A protein surface that combines an exposed strand edge with a charged helix poses a mixed chemical problem. Backbone groups need hydrogen-bond partners, nonpolar atoms need cover, and charged side chains need compensation for any water they lose. The target here, a UspA domain-containing protein, presents such a surface to a minibinder of 92 residues. All structures and binding outcomes below are computed predictions, not laboratory measurements.

Target sequence: MSSPVLIAIDASPACTALLDLARRYCRPELHRLHVLLAIDSTFAVHDHPAPYTRGELEEYPAACDEQQLAERAVGEAVRALREAGFGDCTGSLVAGGPVEVIVGKARELNVELIVMGHRHLSRLGRLLDPSVSGKVIDQVGCPVLVGATHLA

Starting binder sequence: RRDRKRPGEKIPAVLARAEDGRLLQEQIYLLDERNREVGKETEYFDVDYKGPVRFVVLDAAGRVALRSPAEVTNSLEISAQQRALFAEYMAR

Predicted structure:
């Protein structure tokens, strides 16, 4: 009977430290890990069903790249945790605001623990939400393990 | 199973299964009343799978709309095939 644990990453390079935190405080025999990445809705919307026209490719070139890079980030995180012994680790990539996505997935999976950073950053390090952990703590009923972004 | 936040959302999906039937990856598309994509979720169950995959598009009612097998080497290729097959489905 593994307890579900949500690992909420962002797309920044700092997610490695968060994965290390999860590995330090979770045990493969006790915890089933799920890696979650919230991606900006504009990037998800621009991955639409029709082939892009020539004009659309000129207007939205970055959105396709960001979606594929986010998919790579989730896959690499799941693989890293599986290689560390969490063989039933799964992941998801969900479009939306980070608080809404994290709270929604935590409820969907009925998680007993959320591991997350204090802030939510983009792939290039832009600050997307300065207090994501505080907002999540206000809305969930389980413990939240918050990783610091630096040594303080 | 999932709660909807927006009335009228449709949830077609593209499933990727191994030959033994094991679910490898699922993409779920949220559509508005005019069939425009307003959201997407991808769930990863096996990021290391390599080999033949059976892809299936389910419409919003859960019925099979398209099938397409392919050979893949990683989860990024699965995602790319799911997107291509969904685009084919929406073009019909």
């Amino acid at each position: 009977m593994s307890s579900p644990v949500l690992i909420a990453i962002d797309a920044s390079p700092a997610c490695t430290a968060l994965l290390d935190l999860a590995r330090r405080y979770c045990r493969p025999e006790l915890h089933r890990l799920h890696v979650l990445l919230a991606i900006d809705s504009t990037f998800a919307v621009h991955d639409h069903p029709a082939p892009y026209t020539r004009g659309e490719l000129e207007e939205y070139p970055a959105a396709c790249d960001e979606q594929q890079l986010a998919e790579r980030a989730v896959g690499e995180a799941v693989r890293a945790l599986r290689e560390a012994g969490f063989g039933d680790c799964t992941g998801s990539l969900v479009a939306g605001g980070p608080v809404e996505v994290i709270v929604g997935k935590a409820r969907e999976l009925n998680v007993e623990l959320i591991v997350m950073g204090h802030r939510h950053l983009s792939r290039l390090g832009r600050l997307l939400d300065p207090s994501v952990s505080g907002k999540v703590i206000d809305q969930v009923g389980c413990p939240v393990l918050v990783g610091a972004t630096h040594l303080a | 199973r999932r709660d909807r936040k927006r009335p009228g959302e449709k949830i077609p999906a593209v499933l990727a299964r191994a030959e033994d039937g094991r679910l490898l990856q699922e993409q779920i598309y949220l559509l508005d009343e005019r069939n425009r994509e307003v959201g997407k979720e991808t769930e990863y169950f096996d990021v290391d799978y390599k080999g033949p995959v059976r892809f299936v598009v389910l419409d919003a009612a859960g019925r099979v709309a398209l099938r397409s097998p392919a050979e893949v080497t990683n989860s990024l290729e699965i995602s790319a095939q799911q997107r291509a097959l969904f685009a084919e489905y929406m073009a019909r």

The binder's third strand pairs with the target backbone at G91, L93 and A95, while the following loop and the binder's first helix meet the target helix bearing E71 and R79. Mutations always refer to the binder. Each mutant is compared with the incumbent, the best design so far, which is initially the starting sequence.

The first mutant carries K40L, F45Q, V47Y and D48Y. Binder K40 and D48 form salt bridges with target D47 and R79 respectively, F45 grazes target R82 and T90, and V47 rests against target G75, V78 and R79. Against the target, the set makes for a far worse predicted binder and is dropped. No reliable pose emerges, so lost salt bridges and crowding by the tyrosines are only possible explanations.

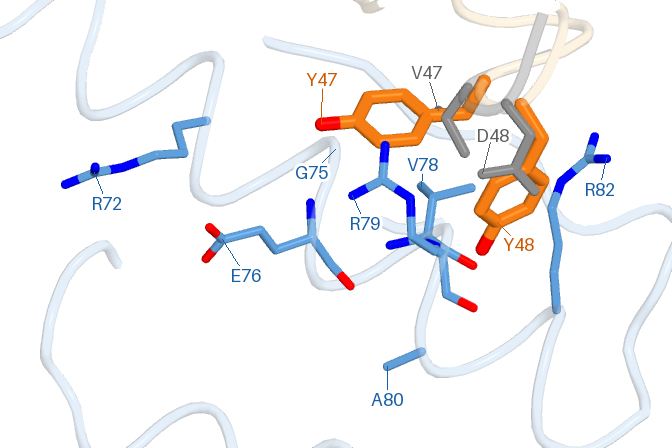
V47Y and D48Y laid onto the incumbent's pose near target V78, R79 and R82, with old side chains gray, new ones orange and target residues blue. The close-ups each come from a single predicted structure, whose polar contacts are dashed; the text counts only contacts that most of the models share.

Next come K10R, E43D, Y44F and L76E. Binder K10 has no steady contact, E43 lies against target H34, Y44 against target V74, G91 and S92, and L76 against target E71. Placed in the incumbent, these mutations shift predicted binding very favorably, and all are carried forward. The pose moves: D43 hydrogen-bonds to target S92, F44 covers target E71, V74 and G91, and binder E76 pairs with target R72, although near the target's own E76. Binder D46 and D48 gain salt bridges to target R82. The gain may reflect this general reseating, and no single mutation can claim it.

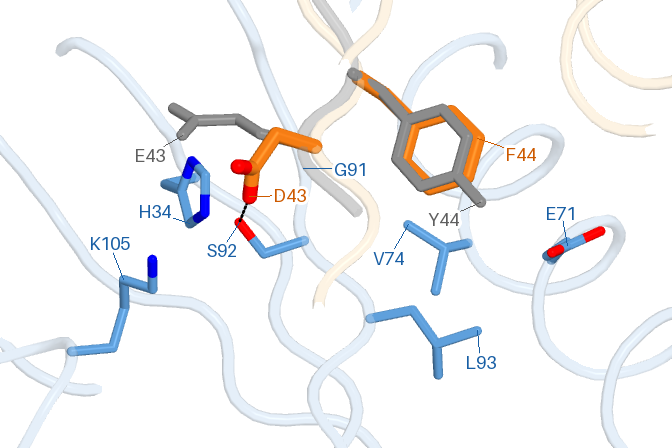
Y44F and E43D beside target H34, E71, V74, G91 and S92.

Consider R1H, R36D, E41R and D46N. Binder R1 and R36 brush target E108 and H46 respectively, and D46 pairs with target R82. Binder E41 lies on target V94, bridging to K105 with E108 nearby. The predicted verdict is strongly destabilizing for binding, and the incumbent stays. R41 now pairs with target E108 but sits near the like charge of K105, while N46 loses the bridge to target R82. Either electrostatic change could be responsible.

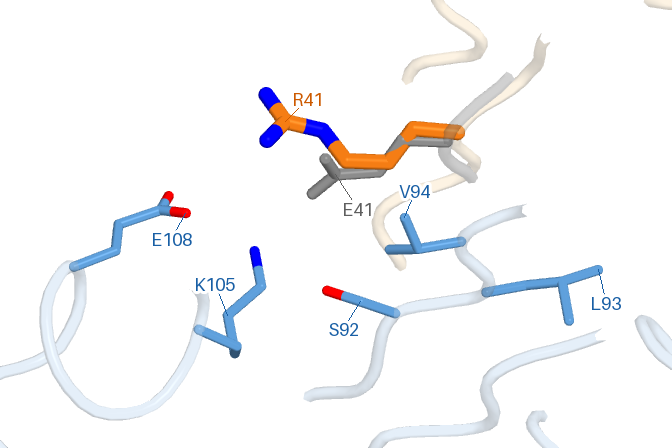
E41R beside target V94, K105 and E108.

E37V and E76L alter two acids: binder E37 skims target A44, V45 and H46, and binder E76 bridges to target R72. The pair makes for a better binder in the model and enters the incumbent. V37 lightly touches target V45, L76 lies across target E71 and R72, and binder K40 gains a hydrogen bond to target Q67. Nonpolar side chains may be cheaper to remove from water here, but the two contributions are not separated.

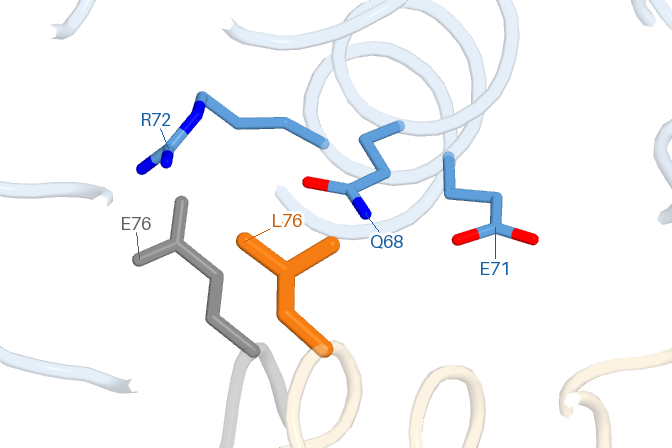
E76L beside target Q68, E71 and R72.

Now take R1N with V47Y. Binder R1 has no lasting contact, whereas V47 sits against target V78 and R79 and hydrogen-bonds to R79 through its backbone. Computed binding shifts very unfavorably, and the mutant is discarded. Y47 reaches target V74, G75 and V78, and the backbone of binder F45 bonds to target R82, but the salt bridges from binder D46 and D48 to R82 vanish, as does L76's contact with target R72. The large ring probably displaces the loop.

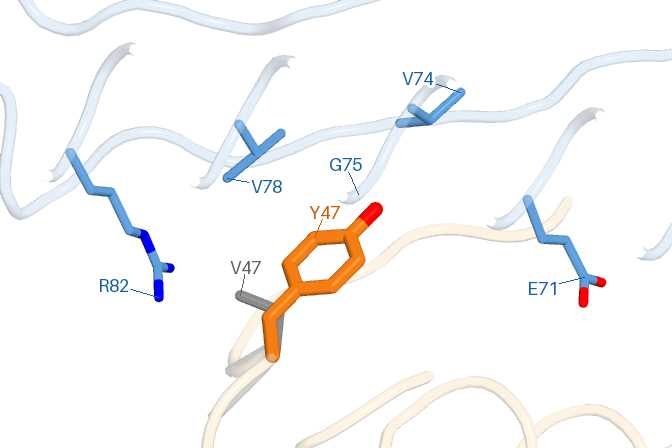
V47Y near target V74, G75, V78 and R82, with the old binder laid onto the new pose.

Another mutant combines R1M, E77D, A80G and R83E. Binder R1 and E77 lack steady partners, A80 grazes target P51, and R83 forms a salt bridge with target E71. The combination is predicted to destabilize binding and is not kept. E83 hydrogen-bonds to target Q67 but faces the like charge of E71, which also loses contact with binder L76. Repulsion is a likely cause, and glycine may additionally loosen the binder helix.

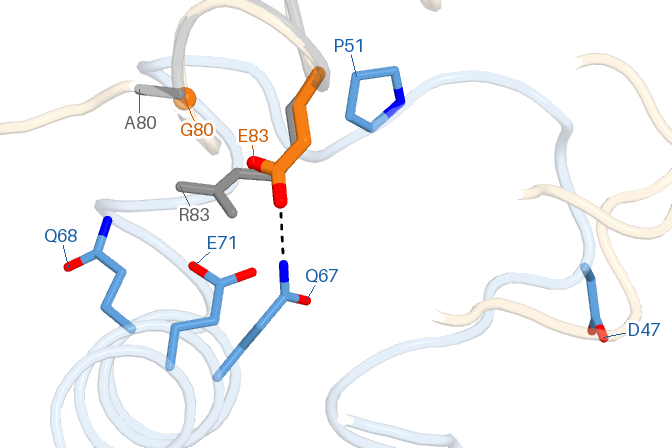
R83E and A80G beside target P51, Q67 and E71.

E41K and A84I replace the binder's partner for target K105 and an alanine resting on target P51. They make for a far worse predicted binder, so the incumbent holds. K41 pairs with target E108 while close to K105, I84 finds no steady contact, and binder D48 loses target R82. Both positive residues tried at position 41 accompany large losses, suggesting that an acid suits it, though neither is tested alone.

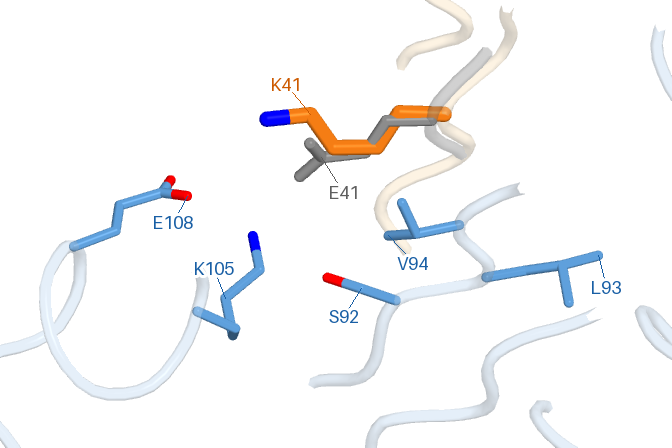
E41K beside target V94, K105 and E108.

In R4K, Y29F, F44L and L76E, the first two positions make no steady contact. Binder F44 covers target E71, V74 and G91, and L76 meets target E71 and R72. Placed in the incumbent, the set shifts modelled binding unfavorably and is rejected. L44 keeps its backbone bond to target G91 but packs only against V74, and binder E76 bridges to target R72. Reduced coverage at position 44 plausibly contributes.

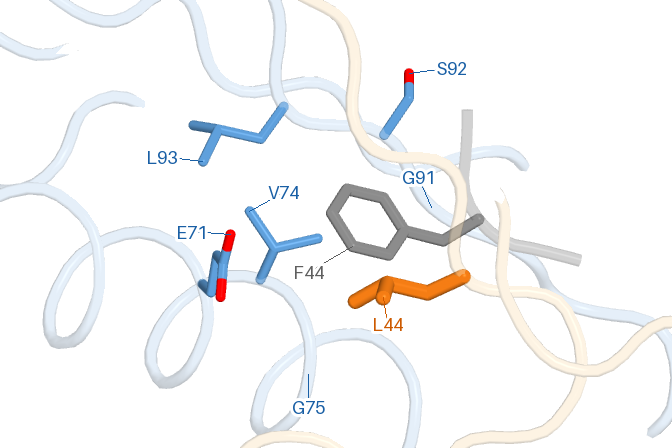
F44L beside target E71, V74 and G91.

R10K, P12V, V37T and S79A follow. Binder R10 and P12 have no regular partners, V37 brushes target V45, and S79 brushes target E71. The computed verdict is roughly neutral, and the incumbent remains. T37 settles more closely on target V45, while A79 still only skims target E71. These peripheral positions appear tolerant of such changes.

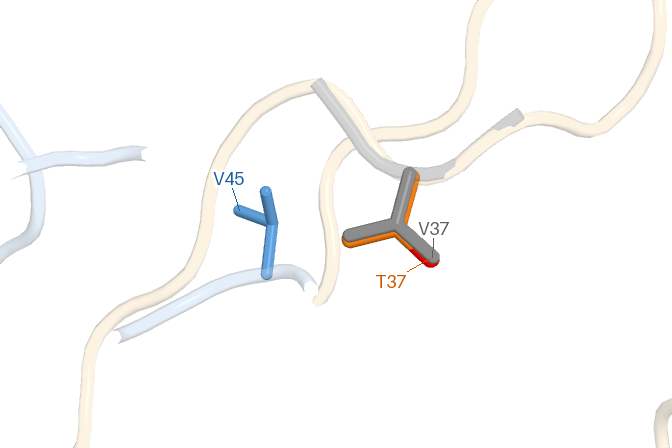
V37T beside target V45.

F44W alone enlarges the ring lying over target E71, V74 and G91. It makes for an essentially unchanged predicted binder and is not adopted. W44 extends to target S92 and L93, but binder K40 loses its hydrogen bond to target Q67. The gain and loss may cancel.

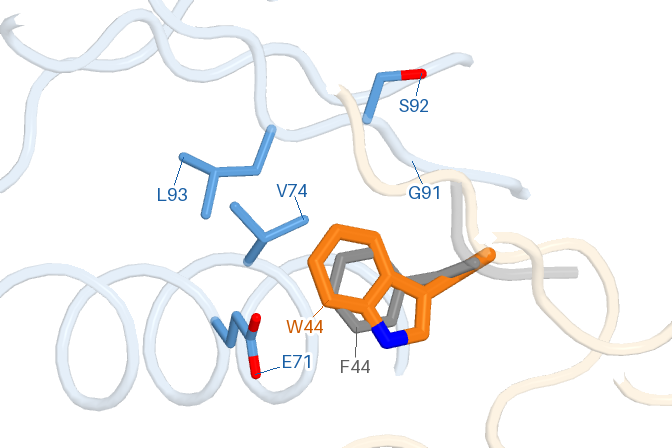
F44W beside target E71, V74, G91, S92 and L93.

Take R1V, Q27F, E41L and V47I. Binder R1 has no steady partner, Q27 hydrogen-bonds to target E71, E41 engages target V94 and K105, and V47 meets target V78 and R79. Predicted binding shifts sharply for the worse, and the set is dropped. Without a trustworthy pose, new contacts cannot be read, but losing polar partners for target E71 and K105 is a reasonable suspect, as is extra bulk in the loop.

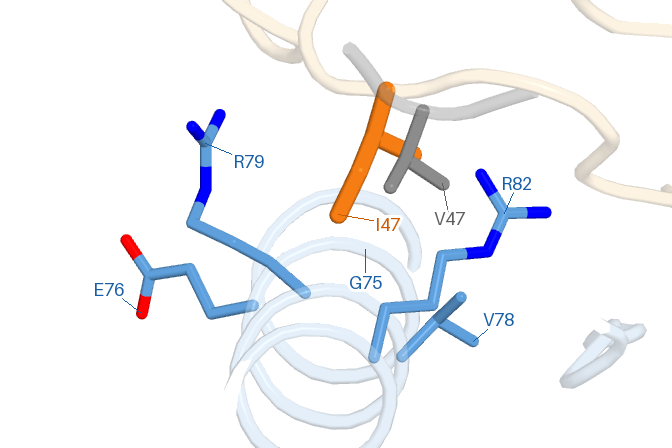
V47I beside target G75, V78 and R79.

D43Q and V47T change the binder's hydrogen-bond partner for target S92 and its valine against target V78 and R79. The verdict in the model is destabilizing, and neither is retained. Q43 only grazes target G91 and S92, while T47 keeps target V78 but loses R79. Threonine is about the size of valine, so its polarity may matter, although the missing bond to target S92 could equally explain the loss.

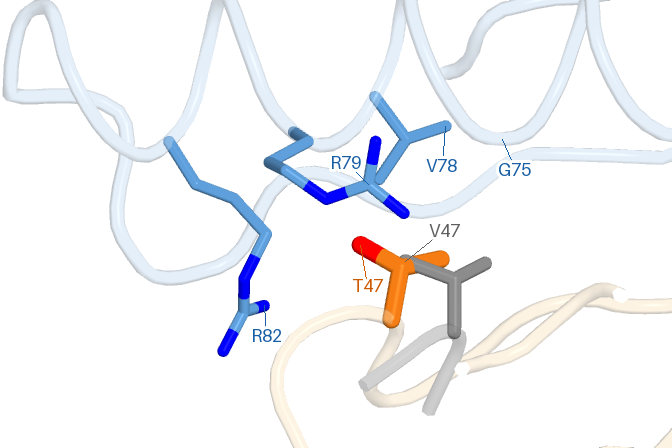
V47T beside target G75, V78 and R79.

S75F replaces a binder helix residue that scarcely reaches target R79. Against the target, it makes for a better predicted binder and joins the incumbent. F75 spreads over target R72, G75, E76 and R79, and binder V47 regains contact with target G75. This mutation is isolated, so the credit is its own. Glycine leaves an opening on the target helix, which the ring probably fills while lying against the carbon stems of the charged neighbors.

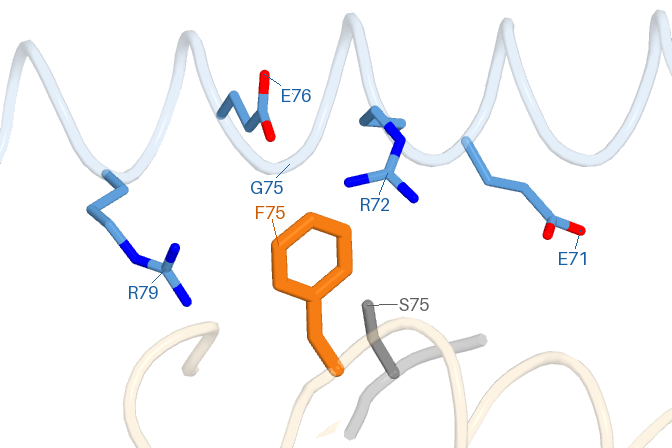
S75F beside target R72, G75, E76 and R79.

Among the positions changed by E9H, V37I, K50E and T73A, only binder V37 has a steady contact, with target V45. In the incumbent, the set shifts computed binding very unfavorably and is discarded. No dependable pose results, and the earlier contacts do not explain so large a loss.

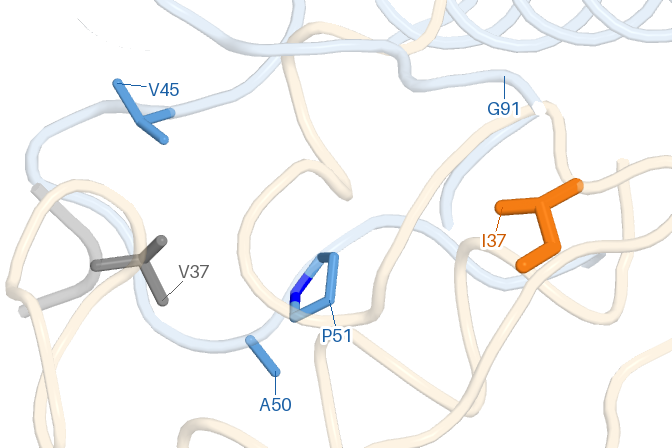
V37I laid onto the incumbent's pose near target V45, A50 and P51.

A87S adds a hydroxyl to a residue that skims target A50 and P51. It is predicted to be about neutral, so the alanine stays. S87 has no steady contact. Elsewhere, binder Y29 and K40 pick up target D47, binder R4 nears the like charge of target K105, and V47 loses target G75. These small changes may offset one another.

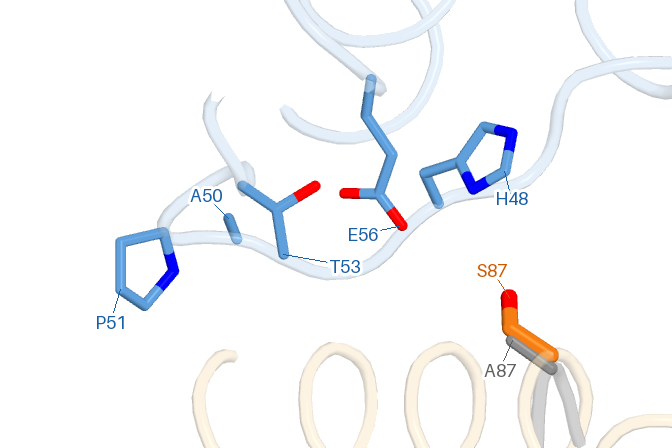
A87S beside target H48, A50 and P51.

K5R and L76E alter a lysine without steady contacts and the leucine lying on target E71 and R72. They make for a practically unchanged binder in the prediction, and the incumbent stands. Binder E76 gains a salt bridge to target R72 but approaches target E76, so attraction and repulsion may balance. This hints that E37V and F44L mattered more than position 76 in their earlier combinations, though the background now differs.

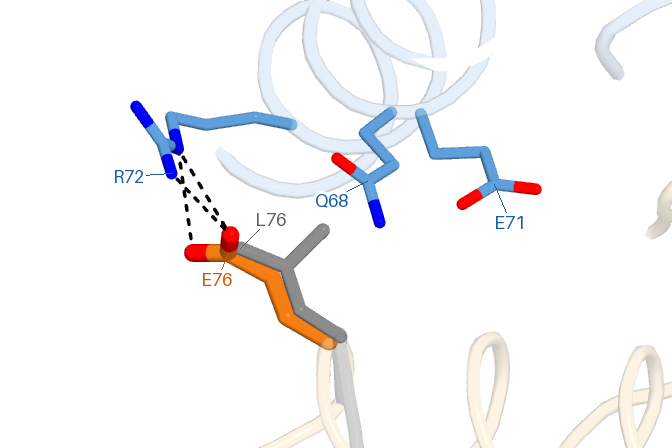
L76E beside target Q68, E71 and R72.

Now consider K40V, F44W, D48K and F86Y. Binder K40 hydrogen-bonds to target Q67 and, by backbone, A95. F44 covers target E71, V74 and G91, D48 bridges to target R79 and R82, and F86 has no steady partner. Modelled binding shifts heavily for the worse, and the mutant is set aside. Its pose is uncertain. Since F44W alone was about neutral, a lysine facing two arginines is a likelier cause, perhaps together with K40V.

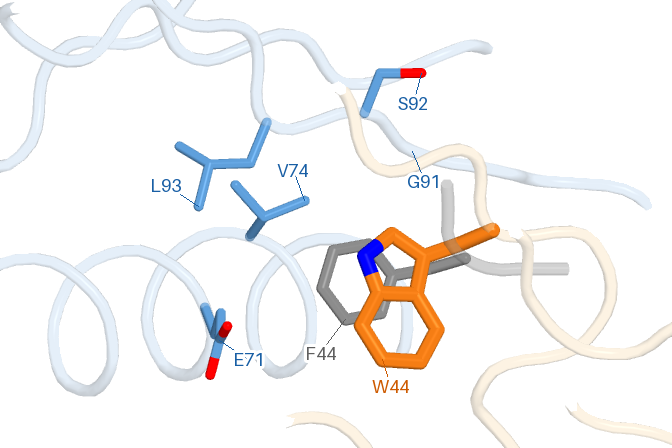
F44W laid onto the incumbent's pose near target E71, V74 and G91.

V38I and F44L change a valine that brushes target V45 and the ring over target E71, V74 and G91. The predicted verdict is strongly destabilizing, and the incumbent is retained. L44 keeps its backbone bond but again packs only against target V74, and I38 has no steady contact. Binder V37 loses target V45, and D43 loses target S92. Both mutants containing F44L fare worse, which suggests that an aromatic ring helps seat the strand.

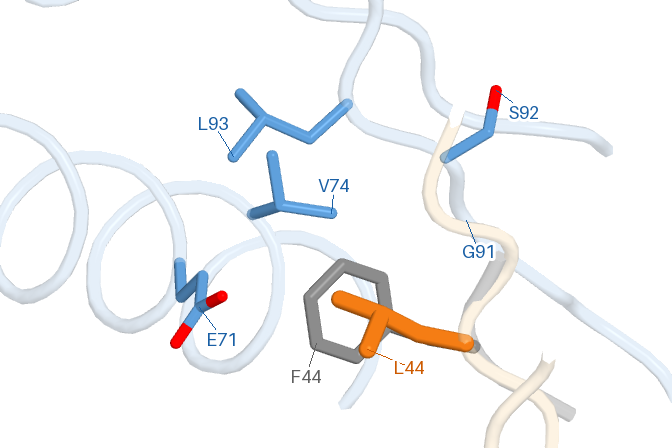
F44L beside target E71, V74, G91 and S92.

The best design overall carries K10R, E37V, E43D, Y44F and S75F, with position 76 back at leucine. It is predicted to bind far better than the start, and its interface is modelled with confidence.

Final binder sequence: RRDRKRPGERIPAVLARAEDGRLLQEQIYLLDERNRVVGKETDFFDVDYKGPVRFVVLDAAGRVALRSPAEVTNFLEISAQQRALFAEYMAR

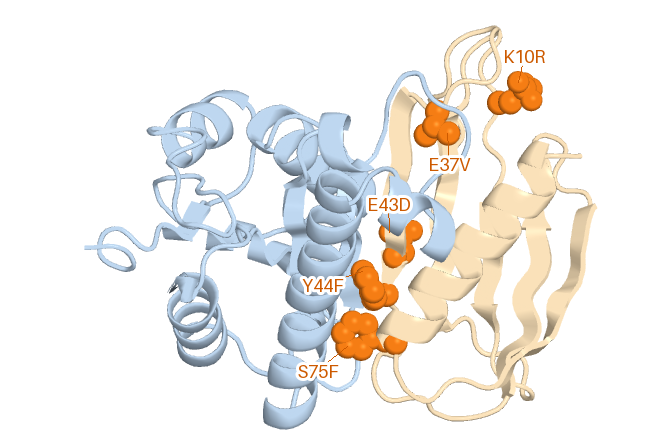
The whole final complex, with the target pale blue, the binder pale orange and side chains that differ from the start as orange spheres.

For this target, the predictions favor a binder strand whose positions 40, 42 and 44 pair with the backbone of target A95, L93 and G91. Around that strand they favor an aromatic ring at binder position 44 over target V74, a compact valine at 47 against target V78 and R79, and phenylalanine at 75 over target G75, the only gain traced to a single mutation. Binder position 76 accepts leucine or glutamate, and 37 accepts valine or threonine.

The favored polar groups complement their surroundings: binder E41 for target K105, D43 for target S92, D48 for target R79 and R82, K40 for target Q67, and R83 for target E71. With the caution that most mutations come in groups, the predictions argue against reversing the charge at binder positions 41, 48 or 83, shrinking 44 to leucine, or placing a bulkier or more polar side chain at 47.